# Replacements in a nanobody designed against Trichuris major sperm protein

Target, major sperm protein from Trichuris: MAAQDEVKTQPDKRFSFNAPYSKDQVYAIRLTDDGPKPVMWTIQSTAPDRIKFSAENGYLPPTESTNVTVTLNPFEFKDGLNDRFNIEWINVPDDGPKAFDMEYMQKCDVIKKKVITIHYNL

Starting nanobody, numbered sequentially along the chain: QVQLVESGGGLVQPGGSLRLSCAASGITLSGNTVGWYRQAPGKQRELVARSPDPSFIIYADSVKGRFTISRDNDKSTVYLQMNSLKPEDTAVYYCNIVKWIDGGTTGINSWGQGTQVTVSS

The two are predicted to dock like this:
């Protein structure tokens, strides 16, 4: 039938950082596999020089969750930034790998994506 | 029915340059992820460059500063400019495009047939 979003996130659509931007800020995003199959996932941001993740990829069995720490390093804030996280994943079949495998993920015909926009509060 | 055709490979001496092209049909490039991968004999296919959009580019460490991915949306063509080529860059180079559908949440991978690059000392 129609594809569904197997990976749910908290927060769902918008991730916020807060002024001032002179010190590290540490937050988390929670990823949950809400589908019937395991997933392999990756996470990336448009600002890798200042946004760091505790894990950039992983493997989630059905119903399981993981927290990914998100660290924003100090930077000179300027208005007009258009940053986001891209979370990508594939469903792993029953006879597939039991751990994250980048080459396997690259060869899959179908990949899923979720975009979370970043808001910089003033 | 996305089709990807690579060209621009060939034999070049170390230190030389090549520009690879990937002509895409059946797809617009805007909004889609483009990339280049390579595979040397007896090795696994490895990332060279990947670009979800023009402001978001990832390079393998081994090619940073020497290779540049770009795209021309009007010509539906993806490029890889390869400078300061080394013998270890010898490989078949594959174009990759992910076509995002369903409002950008589902991607369909497409691959080209590859073009041989040989850097001969």
């Amino acid at each position: 039938m129609a594809a569904q979003d197997e990976v749910k996130t908290q927060p769902d659509k918008r991730f916020s950082f807060n002024a001032p931007y002179s010190k590290d800020q540490v937050y988390a995003i929670r990823l949950t596999d809400d589908g019937p199959k395991p997933v392999m996932w990756t996470i990336q941001s448009t600002a890798p020089d200042r946004i760091k993740f505790s894990a950039e990829n992983g493997y989630l069995p059905p119903t399981e969750s993981t927290n990914v720490t998100v660290t924003l390093n100090p930077f000179e804030f300027k208005d007009g930034l258009n940053d986001r996280f891209n979370i990508e994943w594939i469903n792993v079949p029953d006879d597939g790998p039991k751990a994250f495998d980048m080459e396997y993920m690259q060869k899959c015909d179908v990949i899923k994506k979720k975009v979370i926009t970043i808001h910089y509060n003033l | 029915q996305v089709q990807l055709v690579e060209s621009g490979g060939g034999l070049v001496q170390p230190g030389g340059s090549l520009r690879l092209s990937c002509a895409a049909s059946g797809i617009t490039l805007s909004g889609n992820t483009v990339g280049w991968y390579r595979q040397a004999p007896g090795k696994q296919r490895e990332l060279v460059a990947r670009s979800p959009d023009p402001s978001f580019i990832i390079y393998a460490d081994s090619v940073k500063g020497r290779f540049t991915i770009s795209r021309d949306n009007d010509k539906s063509t993806v490029y890889l400019q390869m400078n300061s080529l080394k013998p270890e860059d010898t490989a078949v180079y594959y174009c990759n495009i992910v076509k995002w559908i369903d409002g950008g949440t589902t991607g369909i991978n497409s691959w080209g047939q590859g073009t041989q690059v040989t850097v001969s000392s």

All structures and effects described here are computed predictions, and none rests on a binding measurement.

(1) Thr105Ile leaves predicted binding essentially unchanged. This CDR3 residue hydrogen-bonds to target Lys113 through the two backbones, which probably explains why either side chain serves. Elsewhere, binder Phe56 gains contact with target Asn86, while binder Thr106 loses its hydrogen bond to target Lys112. The starting design remains the baseline, the best design so far, from which the next mutant is made.

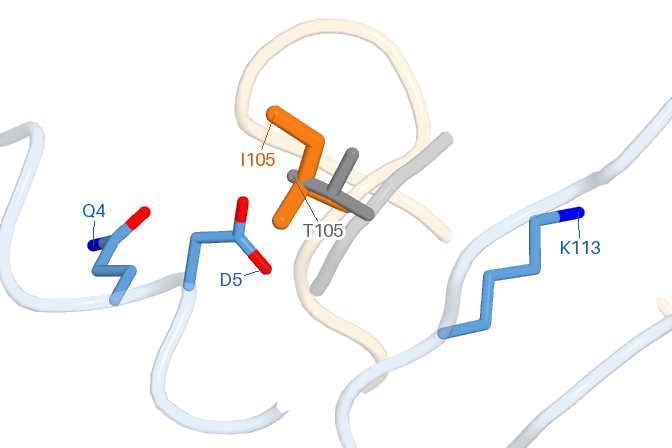
Thr105Ile near target Gln4, Asp5 and Lys113, with the old side chain gray, the new one orange and target residues blue. Only one of the repeated predictions is pictured each time, with dashes for its possible hydrogen bonds; the discussion ignores those that don't recur across predictions.

(2) Gly104Arg/Thr105Val/Thr106Asp is far inferior by the score and is discarded. In the baseline, binder Gly104 grazes target Lys113, Thr105 pairs with its backbone, and Thr106 hydrogen-bonds to target Lys112. The mutant cannot be placed reliably on the target. Since isoleucine is tolerated at 105, the similar valine seems the least likely cause.

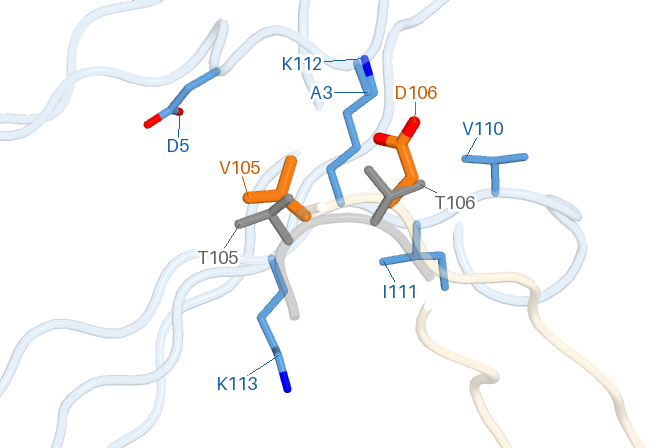
Thr105Val and Thr106Asp beside target Val110, Ile111, Lys112 and Lys113.

(3) Val98Ile improves predicted binding. Valine at this CDR3 position scarcely reaches target Ile111, whereas isoleucine, one carbon larger, packs against it. A closer hydrophobic fit is the likely benefit. Binder Phe56 also gains contact with target Asn86, and binder Trp100 loses contact with target Glu88. Ile98 enters the baseline.

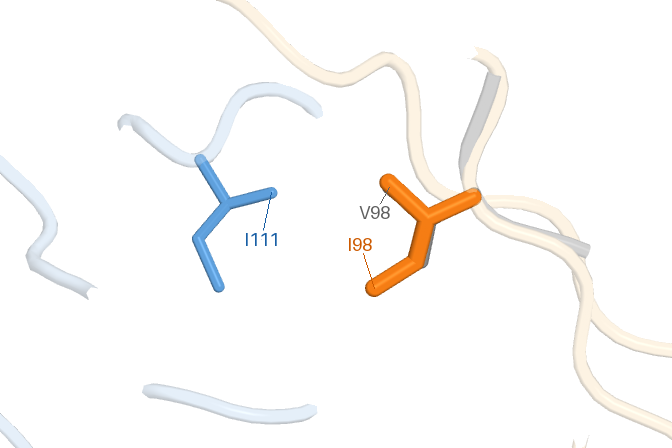
Val98Ile next to target Ile111.

(4) Trp100Asn/Asn109Ile is predicted to be severely damaging. In the baseline CDR3, Trp100 lies against target Ile111, Lys112 and Lys113, while Asn109 hydrogen-bonds to the backbone of target Cys108 and pairs with that of Asp109. The replacements remove a broad aromatic surface and a hydrogen-bonding amide, and no dependable complex is predicted. Either loss could be responsible, and neither replacement is kept.

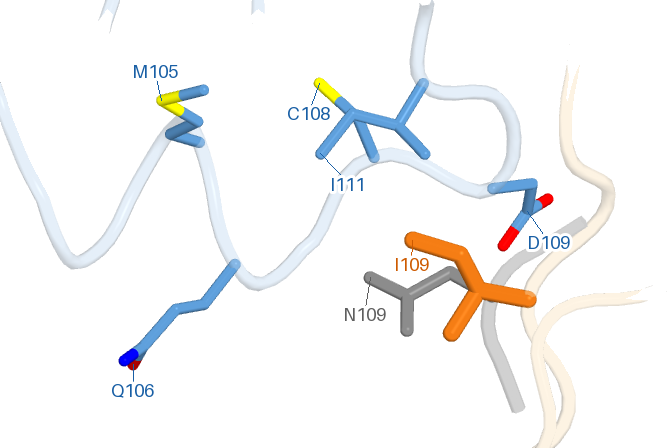
Asn109Ile among target Gln106, Cys108 and Asp109.

(5) Arg50Asn/Phe56Pro is much less likely to bind, by the model. In CDR2, Arg50 forms a salt bridge with target Glu88 and a hydrogen bond with target Gln44, and Phe56 covers target Gln44, Ser45, Thr46 and Asn86. The mutant's position is uncertain, but losing the charge and the aromatic ring plausibly undermines this patch, and proline may also distort the loop. The baseline stands.

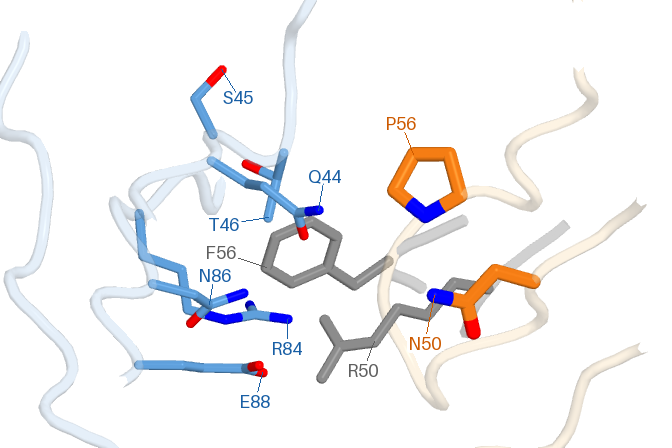
Arg50Asn and Phe56Pro facing target Gln44, Ser45, Thr46, Asn86 and Glu88.

(6) Phe56Trp/Asn109Arg is superior by the score and becomes the baseline. Binder Trp56 retains the contacts of phenylalanine, extends to target Arg84 and hydrogen-bonds to the backbone of target Ser45. Binder Arg109 keeps the packing and backbone pairing with target Asp109. Its longer side chain now rests on target Gln106 and bonds to that residue's backbone in place of Cys108. Both replacements broaden the interface, and their contributions cannot be separated here.

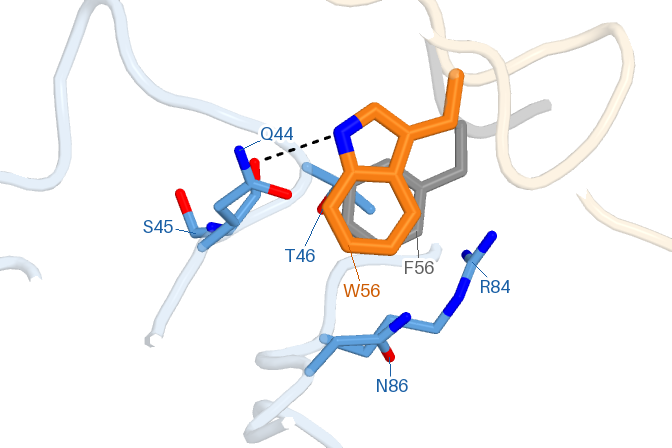
Phe56Trp with target Gln44, Ser45, Thr46, Arg84 and Asn86.

(7) Asp53Pro/Gly107Asn/Arg109Tyr sharply reduces predicted binding and is dropped. In the baseline, CDR2 Asp53 forms a salt bridge with target Arg84, CDR3 Gly107 pairs with the backbone of target Ile111, and Arg109 engages target Gln106 and Asp109. Proline cannot supply the charge, and a side chain at 107 may crowd the paired backbones. With no reliable placement of the mutant, these explanations remain tentative.

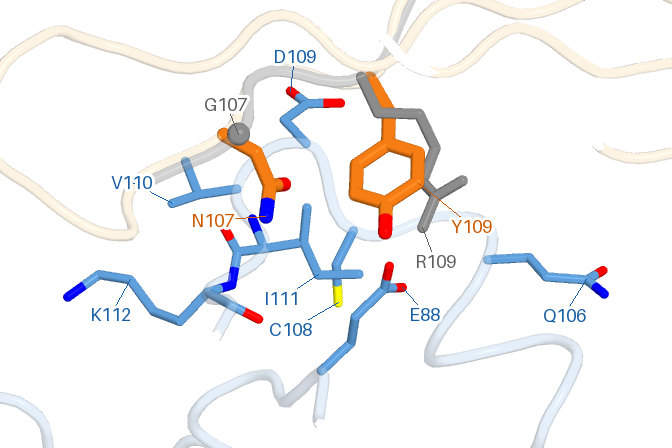
Gly107Asn and Arg109Tyr, superimposed on the baseline pose, near target Gln106, Asp109 and Ile111.

(8) Asp53Trp/Trp100Val/Gly104Tyr is far inferior to the baseline by the score. The binder gives up the acid that pairs with target Arg84 and the ring that covers target Ile111 and Lys113, and adds bulk where Gly104 only brushes Lys113. The model finds no convincing arrangement for the complex, so the cause is unresolved. The mutant is set aside.

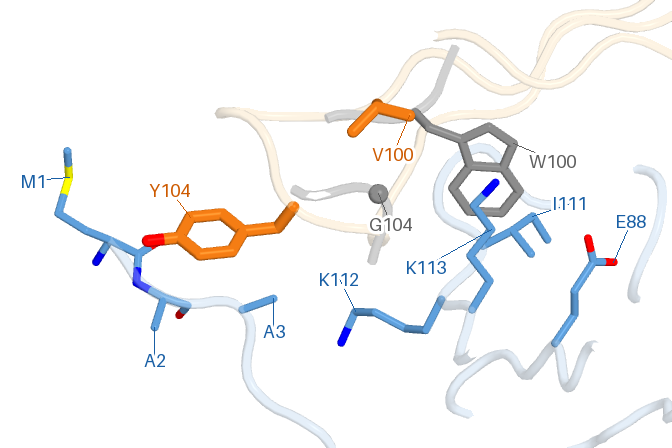
Trp100Val and Gly104Tyr with target Glu88, Ile111, Lys112 and Lys113.

(9) Arg50Lys/Ile58Gln is predicted to be tolerated, with no clear gain. Binder Lys50 preserves the salt bridge to target Glu88, suggesting that either long, positive side chain suits this site. Also in CDR2, Gln58 packs against target Gln44, which isoleucine touches only lightly in the baseline. Neither replacement is carried forward.

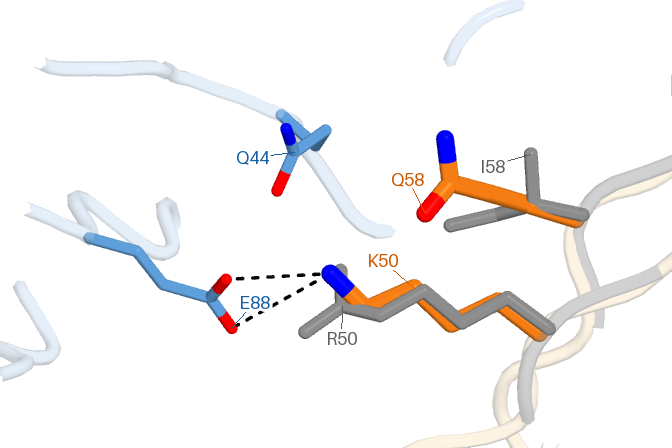
Arg50Lys and Ile58Gln opposite target Gln44 and Glu88.

(10) With Arg50Asn/Thr106Tyr/Ile108Val, predicted binding is greatly reduced. The short, neutral Asn50 loses the salt bridge to target Glu88 and only skims target Gln44. In CDR3, Tyr106 keeps contact with target Lys112 and adds Val110, while position 108 stays marginal to the interface. The lost charge pair is the most evident explanation, although it is not tested alone. The baseline is retained.

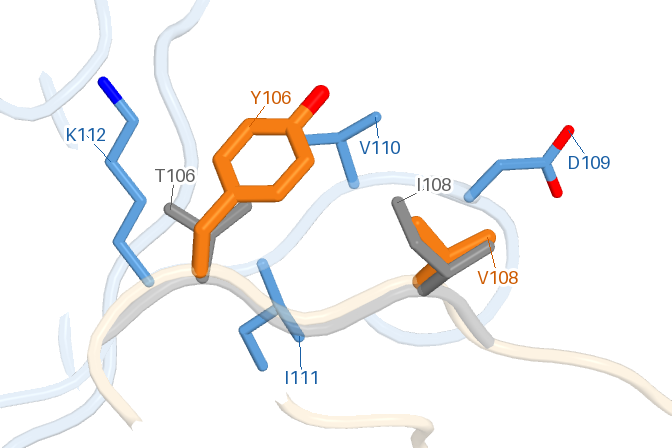
Thr106Tyr and Ile108Val along target Asp109 to Lys112.

(11) Asp53Gln/Gly104Tyr/Thr105Glu is predicted to be strongly damaging and is not adopted. Binder Gln53 holds target Arg84 by a hydrogen bond instead of a salt bridge. Tyr104, like glycine, hardly meets target Lys113, Glu105 keeps the backbone bond to it, and binder Arg109 gains contact with target Ile111. Losing the charge at 53 may matter, but these modest changes do not fully explain so large an effect.

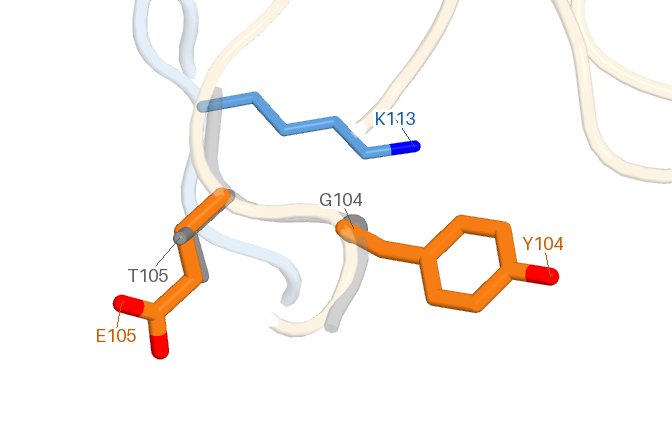
Gly104Tyr and Thr105Glu beside target Lys113.

(12) Arg50Tyr/Arg109Ser makes binding much less likely, by the model. Binder Tyr50 hydrogen-bonds to target Glu88 but cannot complement its charge. Binder Ser109 maintains the contacts with target Asp109, yet loses both the packing and the hydrogen bond at target Gln106. The result suggests that neutral polar groups are poor substitutes for one or both arginines, which stay in the baseline.

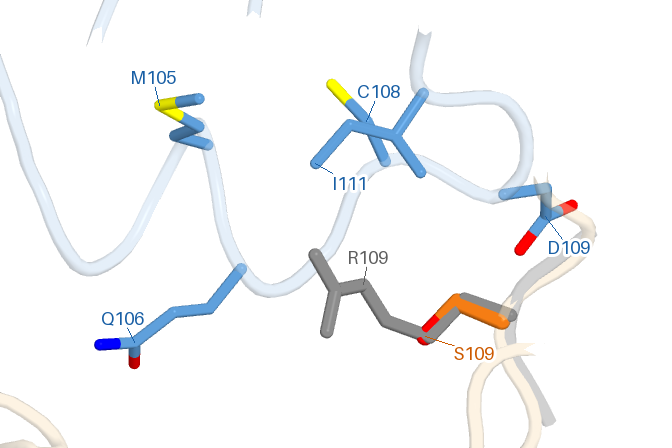
Arg109Ser near target Gln106, Cys108 and Asp109.

(13) Trp56His/Ile98Val/Thr106Arg is markedly inferior by the score and is rejected. Of the target patch that tryptophan covers, the smaller His56 retains only Thr46. Binder Val98 again falls almost out of reach of target Ile111, reversing the change in mutant 3. Binder Arg106 shifts from target Lys112 to Val110, perhaps because like charges repel. Reduced packing in both loops probably contributes.

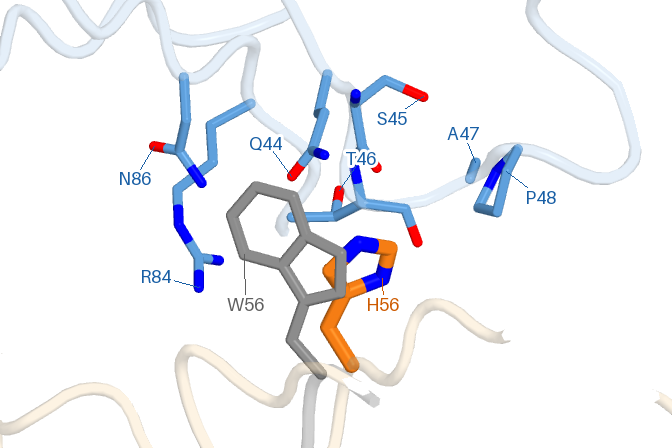
Trp56His with target Gln44, Ser45, Thr46, Arg84 and Asn86.

(14) Gly107Asp alone causes a large reduction in predicted binding. Binder Gly107 shares a backbone hydrogen bond with target Ile111, and with aspartate there the model no longer settles on a bound position. The pairing may need the close approach or backbone flexibility that glycine allows, although the added charge could also interfere. Glycine is kept.

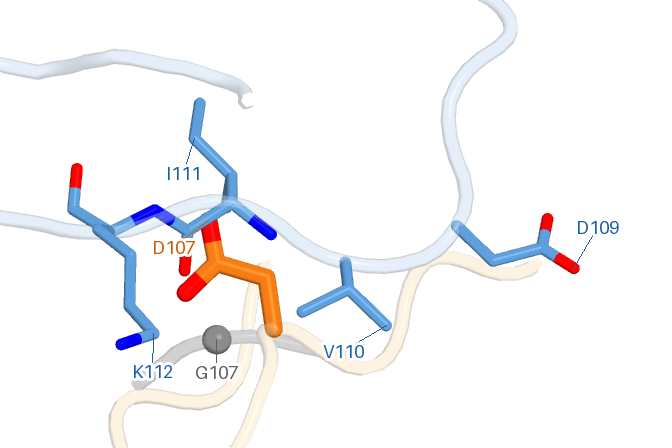
Gly107Asp, superimposed on the baseline pose, beside target Asp109 to Lys112.

(15) Arg50Gly/Trp100Glu is predicted to be highly damaging. Binder Gly50 makes no persistent contact, so the bridge to target Glu88 disappears. Binder Glu100 forms a salt bridge with target Lys113, but neither it nor Ile98 now packs against target Ile111, which binder Arg109 contacts instead. Framework Gln44 of the binder also leaves target Glu103. The new charge pair apparently cannot offset these losses, and the baseline is unaltered.

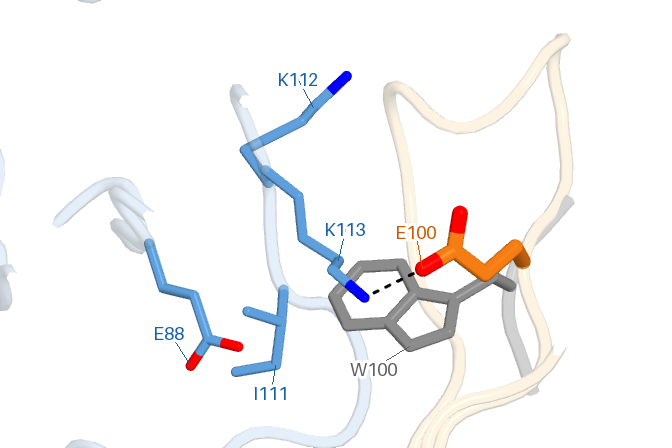
Trp100Glu among target Glu88, Ile111, Lys112 and Lys113.

(16) Pro52Leu/Trp56Phe/Lys99Arg is predicted to be advantageous and becomes the baseline. In CDR2, Leu52 packs against target Asn86, which proline scarcely reaches. The restored Phe56 gives up target Gln44 and the hydrogen bond to Ser45, but still covers Ser45, Thr46, Arg84 and Asn86. CDR3 position 99 has no lasting target contact with either side chain. New hydrogen bonds join binder Ser55 to target Arg84 and the backbone of binder Gly104 to target Lys113. Leucine is a plausible source of the gain, but no mutant isolates it.

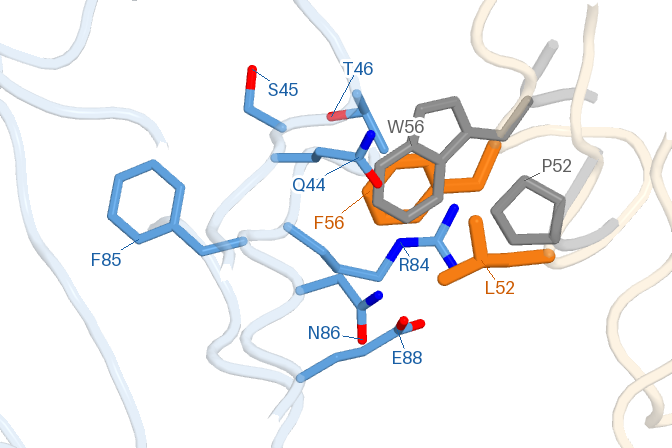
Pro52Leu and Trp56Phe facing target Ser45, Thr46, Arg84 and Asn86.

(17) Gly107Leu is far less likely to bind, by the model, and is discarded. Where glycine pairs with the backbone of target Ile111, leucine leaves the binder without a reliable placement. Because a hydrophobic residue fares poorly here just as an acidic one does, the difficulty is more probably side-chain bulk or backbone geometry than charge.

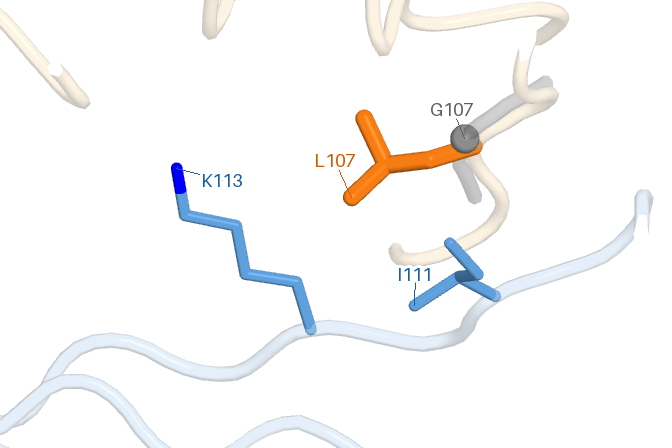
Gly107Leu near target Ile111 and Lys113.

The best design overall is mutant 16, which differs from the start by Pro52Leu/Val98Ile/Lys99Arg/Asn109Arg. It is far superior to the starting nanobody by the score, and its interface is predicted with confidence.

Final sequence: QVQLVESGGGLVQPGGSLRLSCAASGITLSGNTVGWYRQAPGKQRELVARSLDPSFIIYADSVKGRFTISRDNDKSTVYLQMNSLKPEDTAVYYCNIIRWIDGGTTGIRSWGQGTQVTVSS

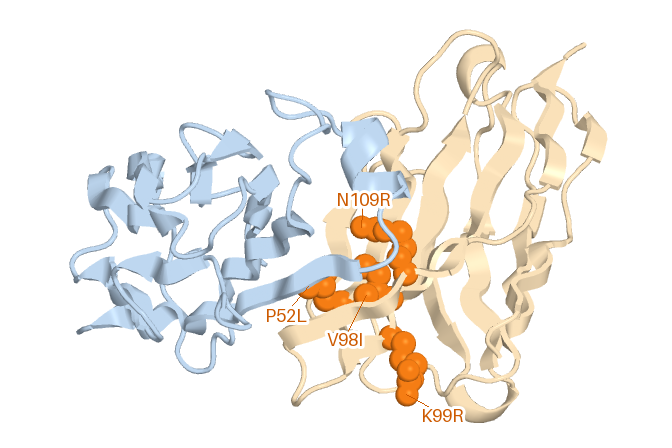
The final complex, with the target pale blue, the binder pale orange and the side chains that differ from the start as orange spheres.

Against this target, the predictions favor a CDR3 whose backbone pairs with target Asp109, Ile111 and Lys113 through binder positions 109, 107 and 105. Glycine is preferred at 107, whereas 105 accepts threonine or isoleucine. Target Ile111 is best covered by hydrophobic side chains, namely binder Ile98 and Trp100, and arginine at 109 extends the interface to target Gln106.

In CDR2, the predictions favor complementary charges: arginine or lysine at 50 for target Glu88, and aspartate at 53 for target Arg84. They also favor phenylalanine or tryptophan at 56, over target Ser45, Thr46 and Asn86, with leucine at 52 alongside. Only positions 98, 105 and 107 are tested singly, so the other preferences are inferred from combined replacements. The changes to avoid, by the model, are adding a side chain at 107, removing the charge at 50 or 53, and shrinking the packing residues at 56, 98 or 100.